# Mutational analysis of a nanobody designed against a trigger factor C-terminal domain-containing protein

The target is a trigger factor C-terminal domain-containing protein from Candidatus Saccharibacteria.

Target sequence: MEDAGNSFAASDKAMLEHFVDQLIDEKGINKTDRLRAELMEKVSDTVMTEILMNLPDYLLDKINAAYDENTASEELIEGIVRESGIDTETITKNALINFRESFLA

Starting nanobody (numbered sequentially, not by an antibody scheme): QVQLQESGGGLVQPGGSLRLSCAASGFTFSDHDMYWVRQAPEKGLEWVSTIEYFGNPTYYKDSVKGRFTVSRDNAKNTLYLQMNSLKPEDAAQYYCATLQTERGRHRIYRGQGTQVTVSS

A model of the two together, with the target as the first chain:
Amino acid sequence: MEDAGNSFAASDKAMLEHFVDQLIDEKGINKTDRLRAELMEKVSDTVMTEILMNLPDYLLDKINAAYDENTASEELIEGIVRESGIDTETITKNALINFRESFLA
Amino acid sequence: QVQLQESGGGLVQPGGSLRLSCAASGFTFSDHDMYWVRQAPEKGLEWVSTIEYFGNPTYYKDSVKGRFTVSRDNAKNTLYLQMNSLKPEDAAQYYCATLQTERGRHRIYRGQGTQVTVSS
Repeated sequence: MEDAGNSFAASDKAMLEHFVDQLIDEKGINKTDRLRAELMEKVSDTVMTEILMNLPDYLLDKINAAYDENTASEELIEGIVRESGIDTETITKNALINFRESFLA
Repeated sequence: QVQLQESGGGLVQPGGSLRLSCAASGFTFSDHDMYWVRQAPEKGLEWVSTIEYFGNPTYYKDSVKGRFTVSRDNAKNTLYLQMNSLKPEDAAQYYCATLQTERGRHRIYRGQGTQVTVSS
């Protein structure tokens, strides 16, 4: 069990960095700062997309409205995700499994 | 402005097949990844399949691999999901979705869904 509360983004970053390092090691390719940064961006986008795809419509509407009004922030979006009650840990694990399969294929 | 309209759901016996369609408008369909998600009664939303716009790589939830095939027709702005060997656990409301990304902003648009019912 990992806490998904107010430290959500910070713990996700450290976990994703470890995940990316493991992927590079498993693929057996040269680990460079550029590769790590590129994979971190792709993995982060994948996880965020999977989380948002699990939100009910009324919460997606809140996010879209905040974008339209230029009031969106990382804290606002994290709060909306928390309000939804979705299991972000399970969603993240599944997204990472799928990413790993695609990357190592 | 983004509009997604699913169709093709219905009642089918276990082992049967259905083909779902998703008509898209209000955006440049060929430039966006497309998704199928589903929701069974009293359950949360569950990702089913993805088809990327560039080169059309496809991805599937493990439980549907080999039975479901996602495809797209960019000339008709239409996404498809071919569902074969349907099981009772596949019964759900099926939605298509797309991701619009601008300056790091992730906007998700989802249709109203089409019902798939599997019963003998």

All structures are computer models, and every effect on binding is predicted from them rather than measured.

## 1. T101I and H106F

Introducing T101I and H106F into CDR3 of the starting nanobody gives a large predicted loss. In the starting model, binder H106 rests against target M48 and L52 and hydrogen bonds through its backbone to target Y67, while binder T101 has no stable partner. The mutant cannot be placed reliably on the target, so no particular contact or mutation can be blamed. The starting design remains the incumbent.

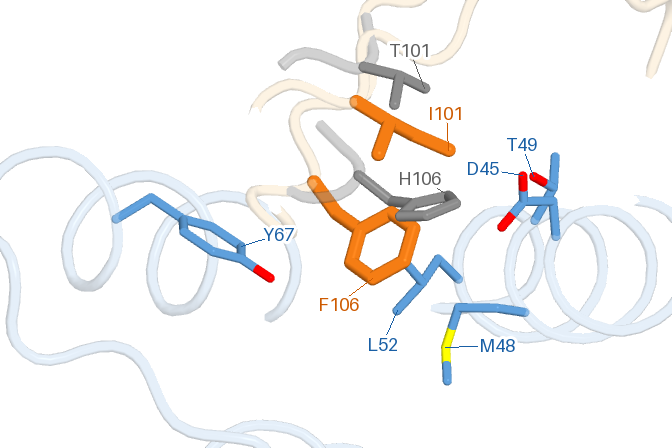
T101I and H106F, with old side chains in gray, new ones in orange and target D45, M48, T49, L52 and Y67 in blue. Only one of the repeated predictions is pictured each time, with dashes for its possible hydrogen bonds; the text goes by what most predictions agree on, which may be fewer bonds.

## 2. L99A and H106F

With L99A and H106F, both in CDR3, the modelled interface improves greatly. Binder F106 keeps the histidine's contacts and also reaches target D45. Binder A99 only grazes target T49 and M53, whereas leucine packed against T49, and binder R105 loses its hydrogen bond to the target Y67 backbone. Phenylalanine plausibly suits the nonpolar target M48 and L52, and alanine may relieve crowding, but this comparison cannot separate the two. The mutant becomes the incumbent.

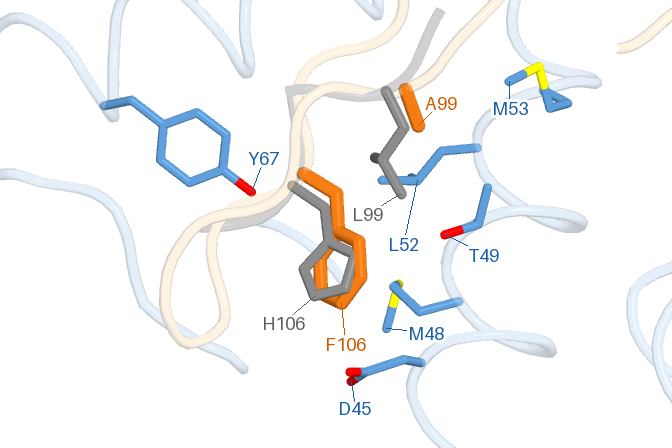
L99A and H106F beside target D45, M48, T49, L52, M53 and Y67.

## 3. F106M and R107Y

The adjacent CDR3 mutations F106M and R107Y leave predicted affinity about the same and are not kept. Methionine still covers target M48 and L52, exchanging contact with D45 for T49. Tyrosine stays against target Y67 but cannot form the arginine's salt bridge to target D68. Binder R105 regains its hydrogen bond to the target Y67 backbone, which may offset that loss.

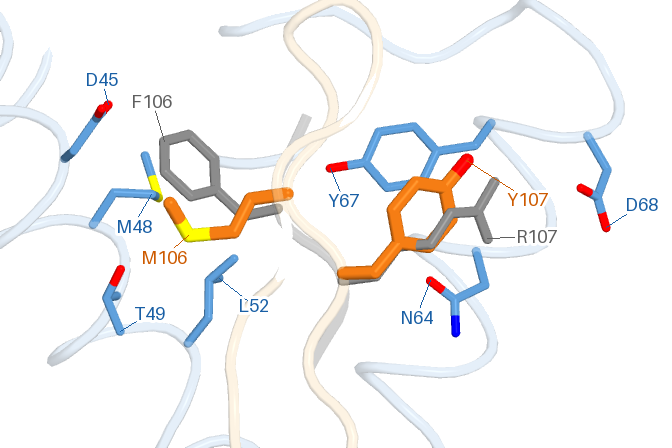
F106M and R107Y with target M48, T49, L52, Y67 and D68.

## 4. R107L

R107L alone is expected to reduce affinity sharply. Leucine preserves the packing against target Y67, but the salt bridge to target D68 disappears, as does the hydrogen bond from binder R105 to target N70. A purely aliphatic side chain appears to be a poor match for this partly charged patch, and the incumbent keeps R107.

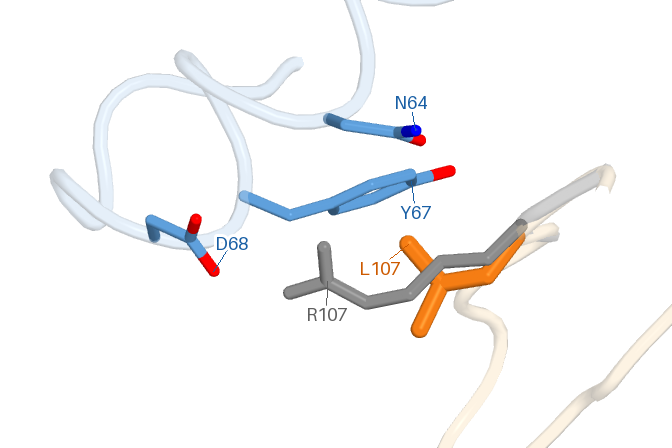
R107L near target N64, Y67 and D68.

## 5. T101I

Adding T101I to the incumbent yields a predicted gain and is carried forward. Where threonine made no lasting contact, isoleucine packs against target D45, presumably along the carbon portion of that side chain.

The new incumbent differs from mutant 1 only in having alanine instead of leucine at binder position 99. L99A therefore makes a large predicted difference when I101 and F106 are present, possibly because the loop cannot fit all three bulky side chains against the target.

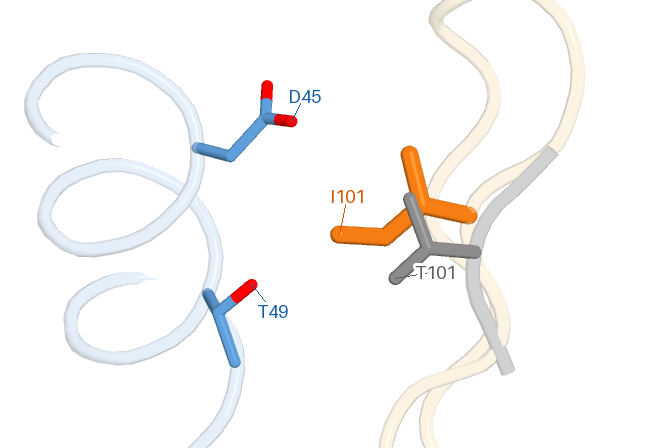
T101I next to target D45 and T49.

## 6. P57S

In CDR2, P57S has no appreciable effect on predicted affinity. Proline only brushes target S102, and serine forms a hydrogen bond with it. Such a bond may do little more than replace those that the hydroxyl groups would make with water. The incumbent retains proline.

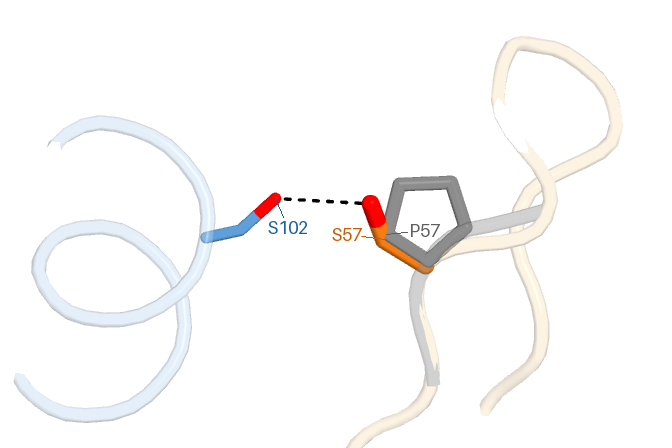
P57S opposite target S102.

## 7. R107S

The modelled interface deteriorates with R107S, and the mutation is dropped. Serine holds neither target Y67 nor D68, and neighbouring contacts shift. Binder R105 takes over the salt bridge to D68 but releases target N70, while the backbone hydrogen bond to Y67 passes from binder F106 to G104. This partial compensation may explain why the predicted loss is milder than that seen with leucine.

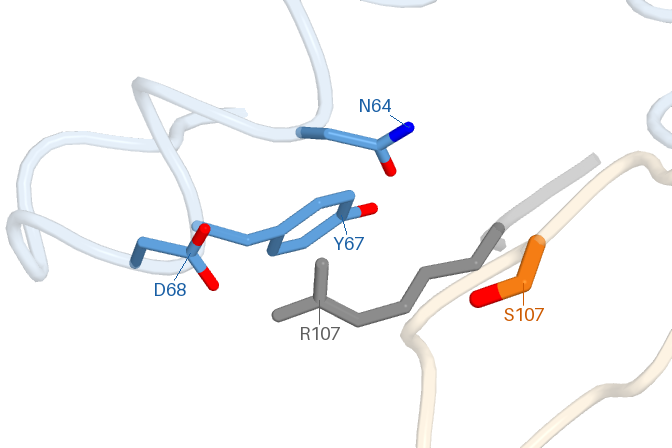
R107S with target N64, Y67 and D68.

## 8. F106T and R107W

Combining F106T with R107W produces a large predicted loss, so the incumbent stands. Threonine touches only target L52, giving up D45, M48 and the backbone hydrogen bond to Y67. Tryptophan lies against target N64 instead of engaging Y67 and D68, and binder Y59 loses its hydrogen bond to target S102. Both mutated positions shed contacts, and either could be responsible.

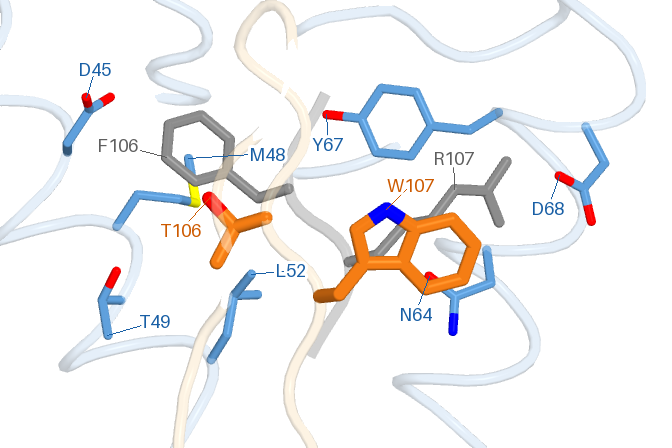
F106T and R107W among target D45, M48, L52, N64, Y67 and D68.

## 9. A97E and A99Y

The CDR3 pair A97E and A99Y is expected to reduce affinity severely and is discarded. In the incumbent, binder A97 sits against target M53, and binder A99 now rests on target T49. No reliable binding orientation emerges for the mutant. A charge beside methionine or a large ring in a tight space could each disrupt the fit, although neither is tested alone.

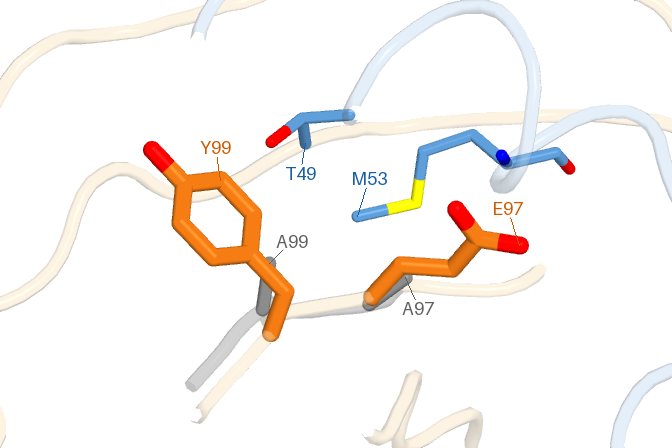
A97E and A99Y laid onto the incumbent's pose, with target T49 and M53.

## 10. P57S and G104K

Pairing P57S with the CDR3 mutation G104K brings neither a predicted gain nor a loss. Serine again hydrogen bonds to target S102. Lysine forms a salt bridge with target D45, whereas glycine only skimmed target Y67. The cost of removing water from these groups and restraining the lysine may cancel the benefit, and neither mutation is adopted.

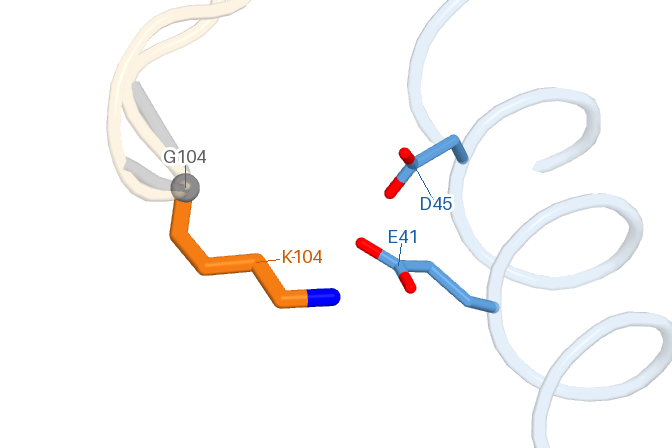
G104K near target E41 and D45.

## 11. I101L

The conservative mutation I101L results in a predicted loss. Both isomers pack against target D45, so the contacts do not explain the difference. Isoleucine branches closer to the backbone and may fit the surface or support the loop better. It stays in the incumbent.

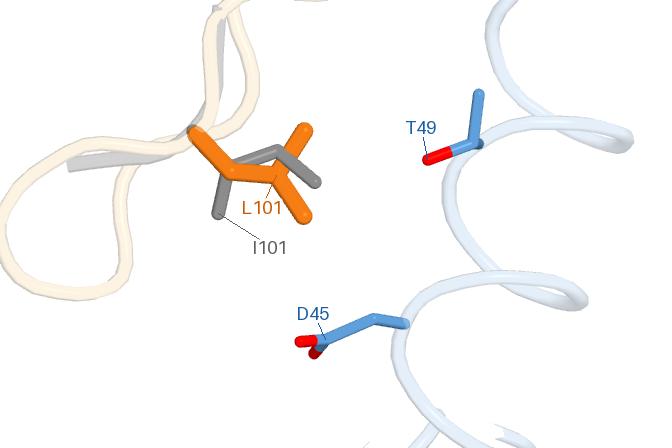
I101L beside target D45 and T49.

## 12. F106I

Predicted affinity holds steady with F106I. Isoleucine loses contact with target D45 but preserves the packing on target M48 and L52 and the backbone hydrogen bond to target Y67. An aromatic ring thus seems unnecessary as long as a sizeable nonpolar side chain covers this patch. The incumbent keeps F106.

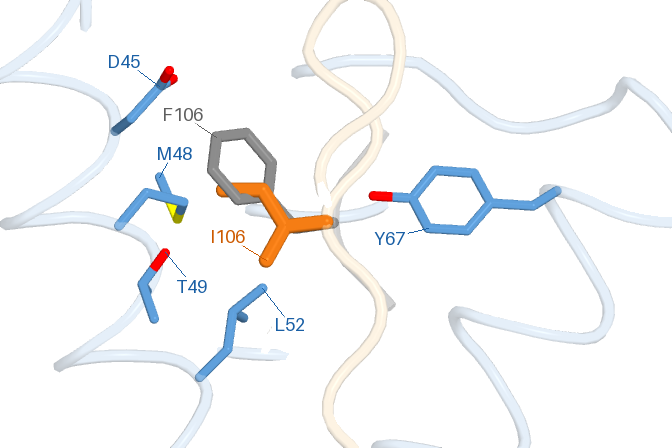
F106I with target D45, M48, T49, L52 and Y67.

## 13. P57Q

After P57Q, the modelled interface is essentially as good as before. Glutamine, like proline, makes only glancing contact with target S102. Together with the serine result, this suggests that binder position 57 contributes little, and the mutation is not retained.

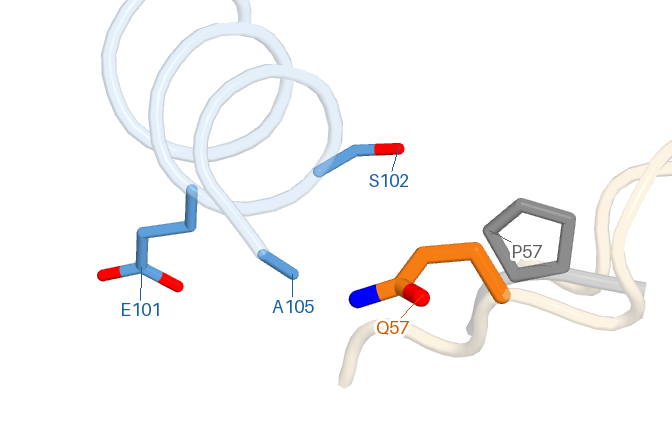
P57Q near target E101, S102 and A105.

## 14. Y53P and G104K

Y53P in CDR2, together with G104K, is expected to leave affinity about where it is. Binder position 53 has no consistent target contact as either tyrosine or proline. Binder K104 again pairs with target D45, and once more a mutant carrying this salt bridge shows no net advantage. The incumbent is unchanged.

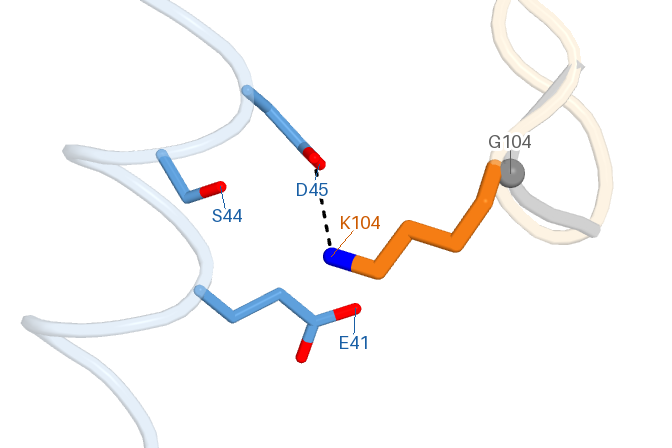
G104K with target E41, S44 and D45.

## 15. R105H

The CDR3 mutation R105H is predicted to be neutral and is not taken up. Histidine maintains the packing against target Y67 but lacks the hydrogen bond to target N70. That bond appears dispensable, so its disappearance is unlikely by itself to explain the predicted losses with R107L and R107S.

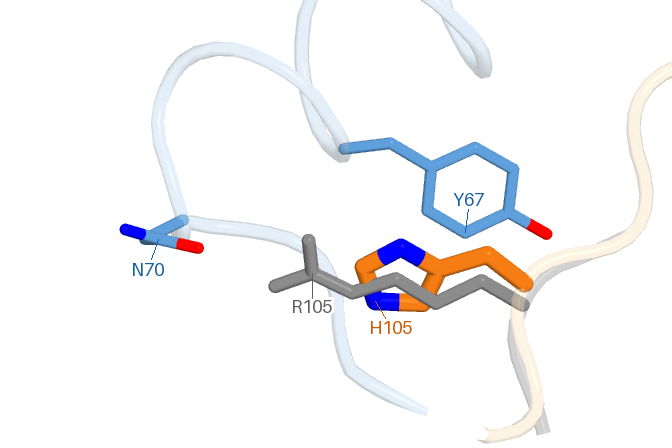
R105H next to target Y67 and N70.

## 16. A99G

With A99G, the modelled interface deteriorates markedly, and alanine is retained. Removing the methyl group leaves only faint contact with target T49 and M53. Binder I101 also leaves target D45, and binder R105 no longer bonds to target N70. A new hydrogen bond from binder Q100 to target T49 and a salt bridge from binder R103 to target E41 do not compensate. Glycine may both leave a gap and loosen the loop.

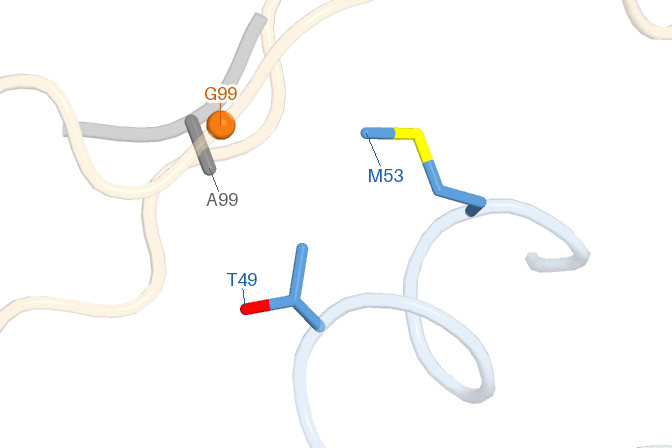
A99G facing target T49 and M53.

## 17. E52T and Y53P

No clear change in predicted affinity follows the CDR2 mutations E52T and Y53P. Neither binder position engages the target consistently before or after mutation, which probably explains why removing a charge and an aromatic ring matters so little. Neither is carried forward.

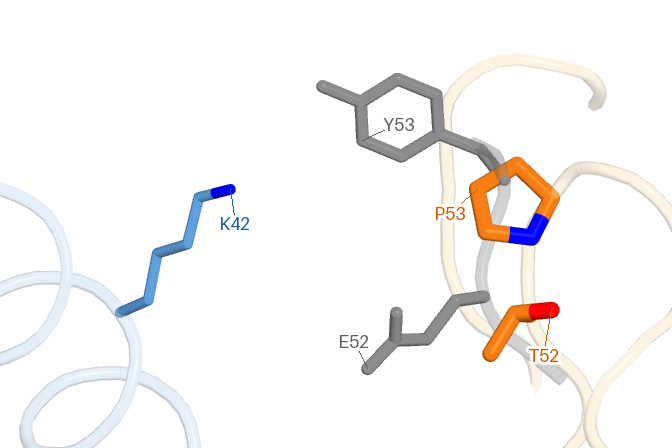
E52T and Y53P with target K42.

## 18. I101Q and R107L

A large predicted loss accompanies I101Q with R107L, leaving the incumbent in place. Glutamine makes only marginal contact with target D45 and T49, where isoleucine packed against D45. Leucine lies against target N64 and Y67 but forfeits the salt bridge to target D68. Because R107L alone already gives a large predicted loss in mutant 4, the share due to I101Q is uncertain.

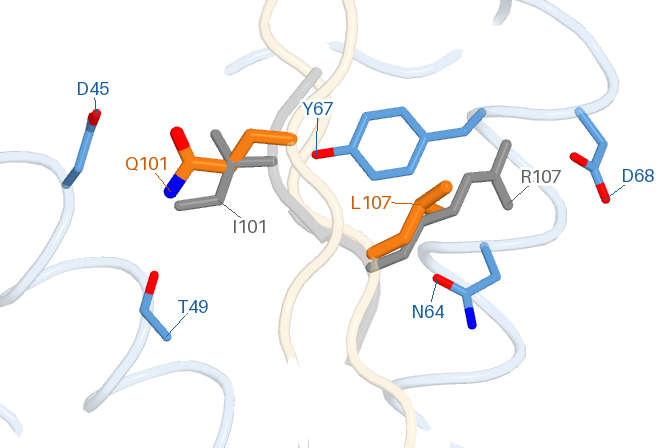
I101Q and R107L with target D45, T49, N64, Y67 and D68.

## Final design and target preferences

The best design overall is mutant 5, which carries L99A, T101I and H106F. Its interface is modelled with confidence and represents a large predicted gain over the starting nanobody.

Final sequence: QVQLQESGGGLVQPGGSLRLSCAASGFTFSDHDMYWVRQAPEKGLEWVSTIEYFGNPTYYKDSVKGRFTVSRDNAKNTLYLQMNSLKPEDAAQYYCATAQIERGRFRIYRGQGTQVTVSS

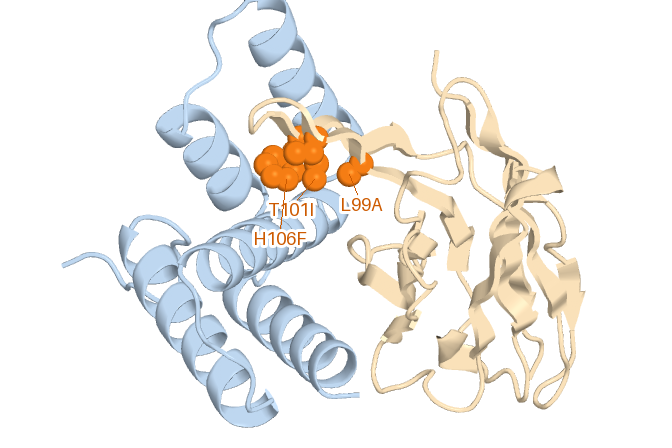
The final complex, with the target in pale blue, the binder in pale orange and the side chains introduced by L99A, T101I and H106F as orange spheres.

The predictions favor a binder that covers the target's helical surface around M48, T49, L52, M53 and L60 with nonpolar side chains, mostly from CDR3. Binder A97, A99, F106 and I108 do this with Y35 of CDR1. Around them, binder L45 meets target N54, binder Y59 meets target N98 and S102, and binder R110 pairs with target D57 while hydrogen bonding to the backbone of target M53 and L55. Binder Y35, L45, Y59, I108 and R110 are never mutated, so their importance is inferred from contacts alone.

Among the binder residues tested, the models prefer alanine at 99, where leucine seems too large and glycine too small or flexible. They favor isoleucine at 101 over threonine or leucine, and a sizeable hydrophobic residue at 106, where phenylalanine and isoleucine perform alike. Arginine is the best-supported choice at 107 because it combines packing on target Y67 with a salt bridge to target D68, although tyrosine is tolerated alongside M106.

The predictions argue against leucine or serine at binder position 107, and against the pairs F106T with R107W and A97E with A99Y. Mutants with extra polar contacts from binder positions 57 and 104, or with the changes tested at 52, 53 and 105, offer no expected advantage. On this surface, a close fit of CDR3 appears to matter more than additional polar bonds at the edge.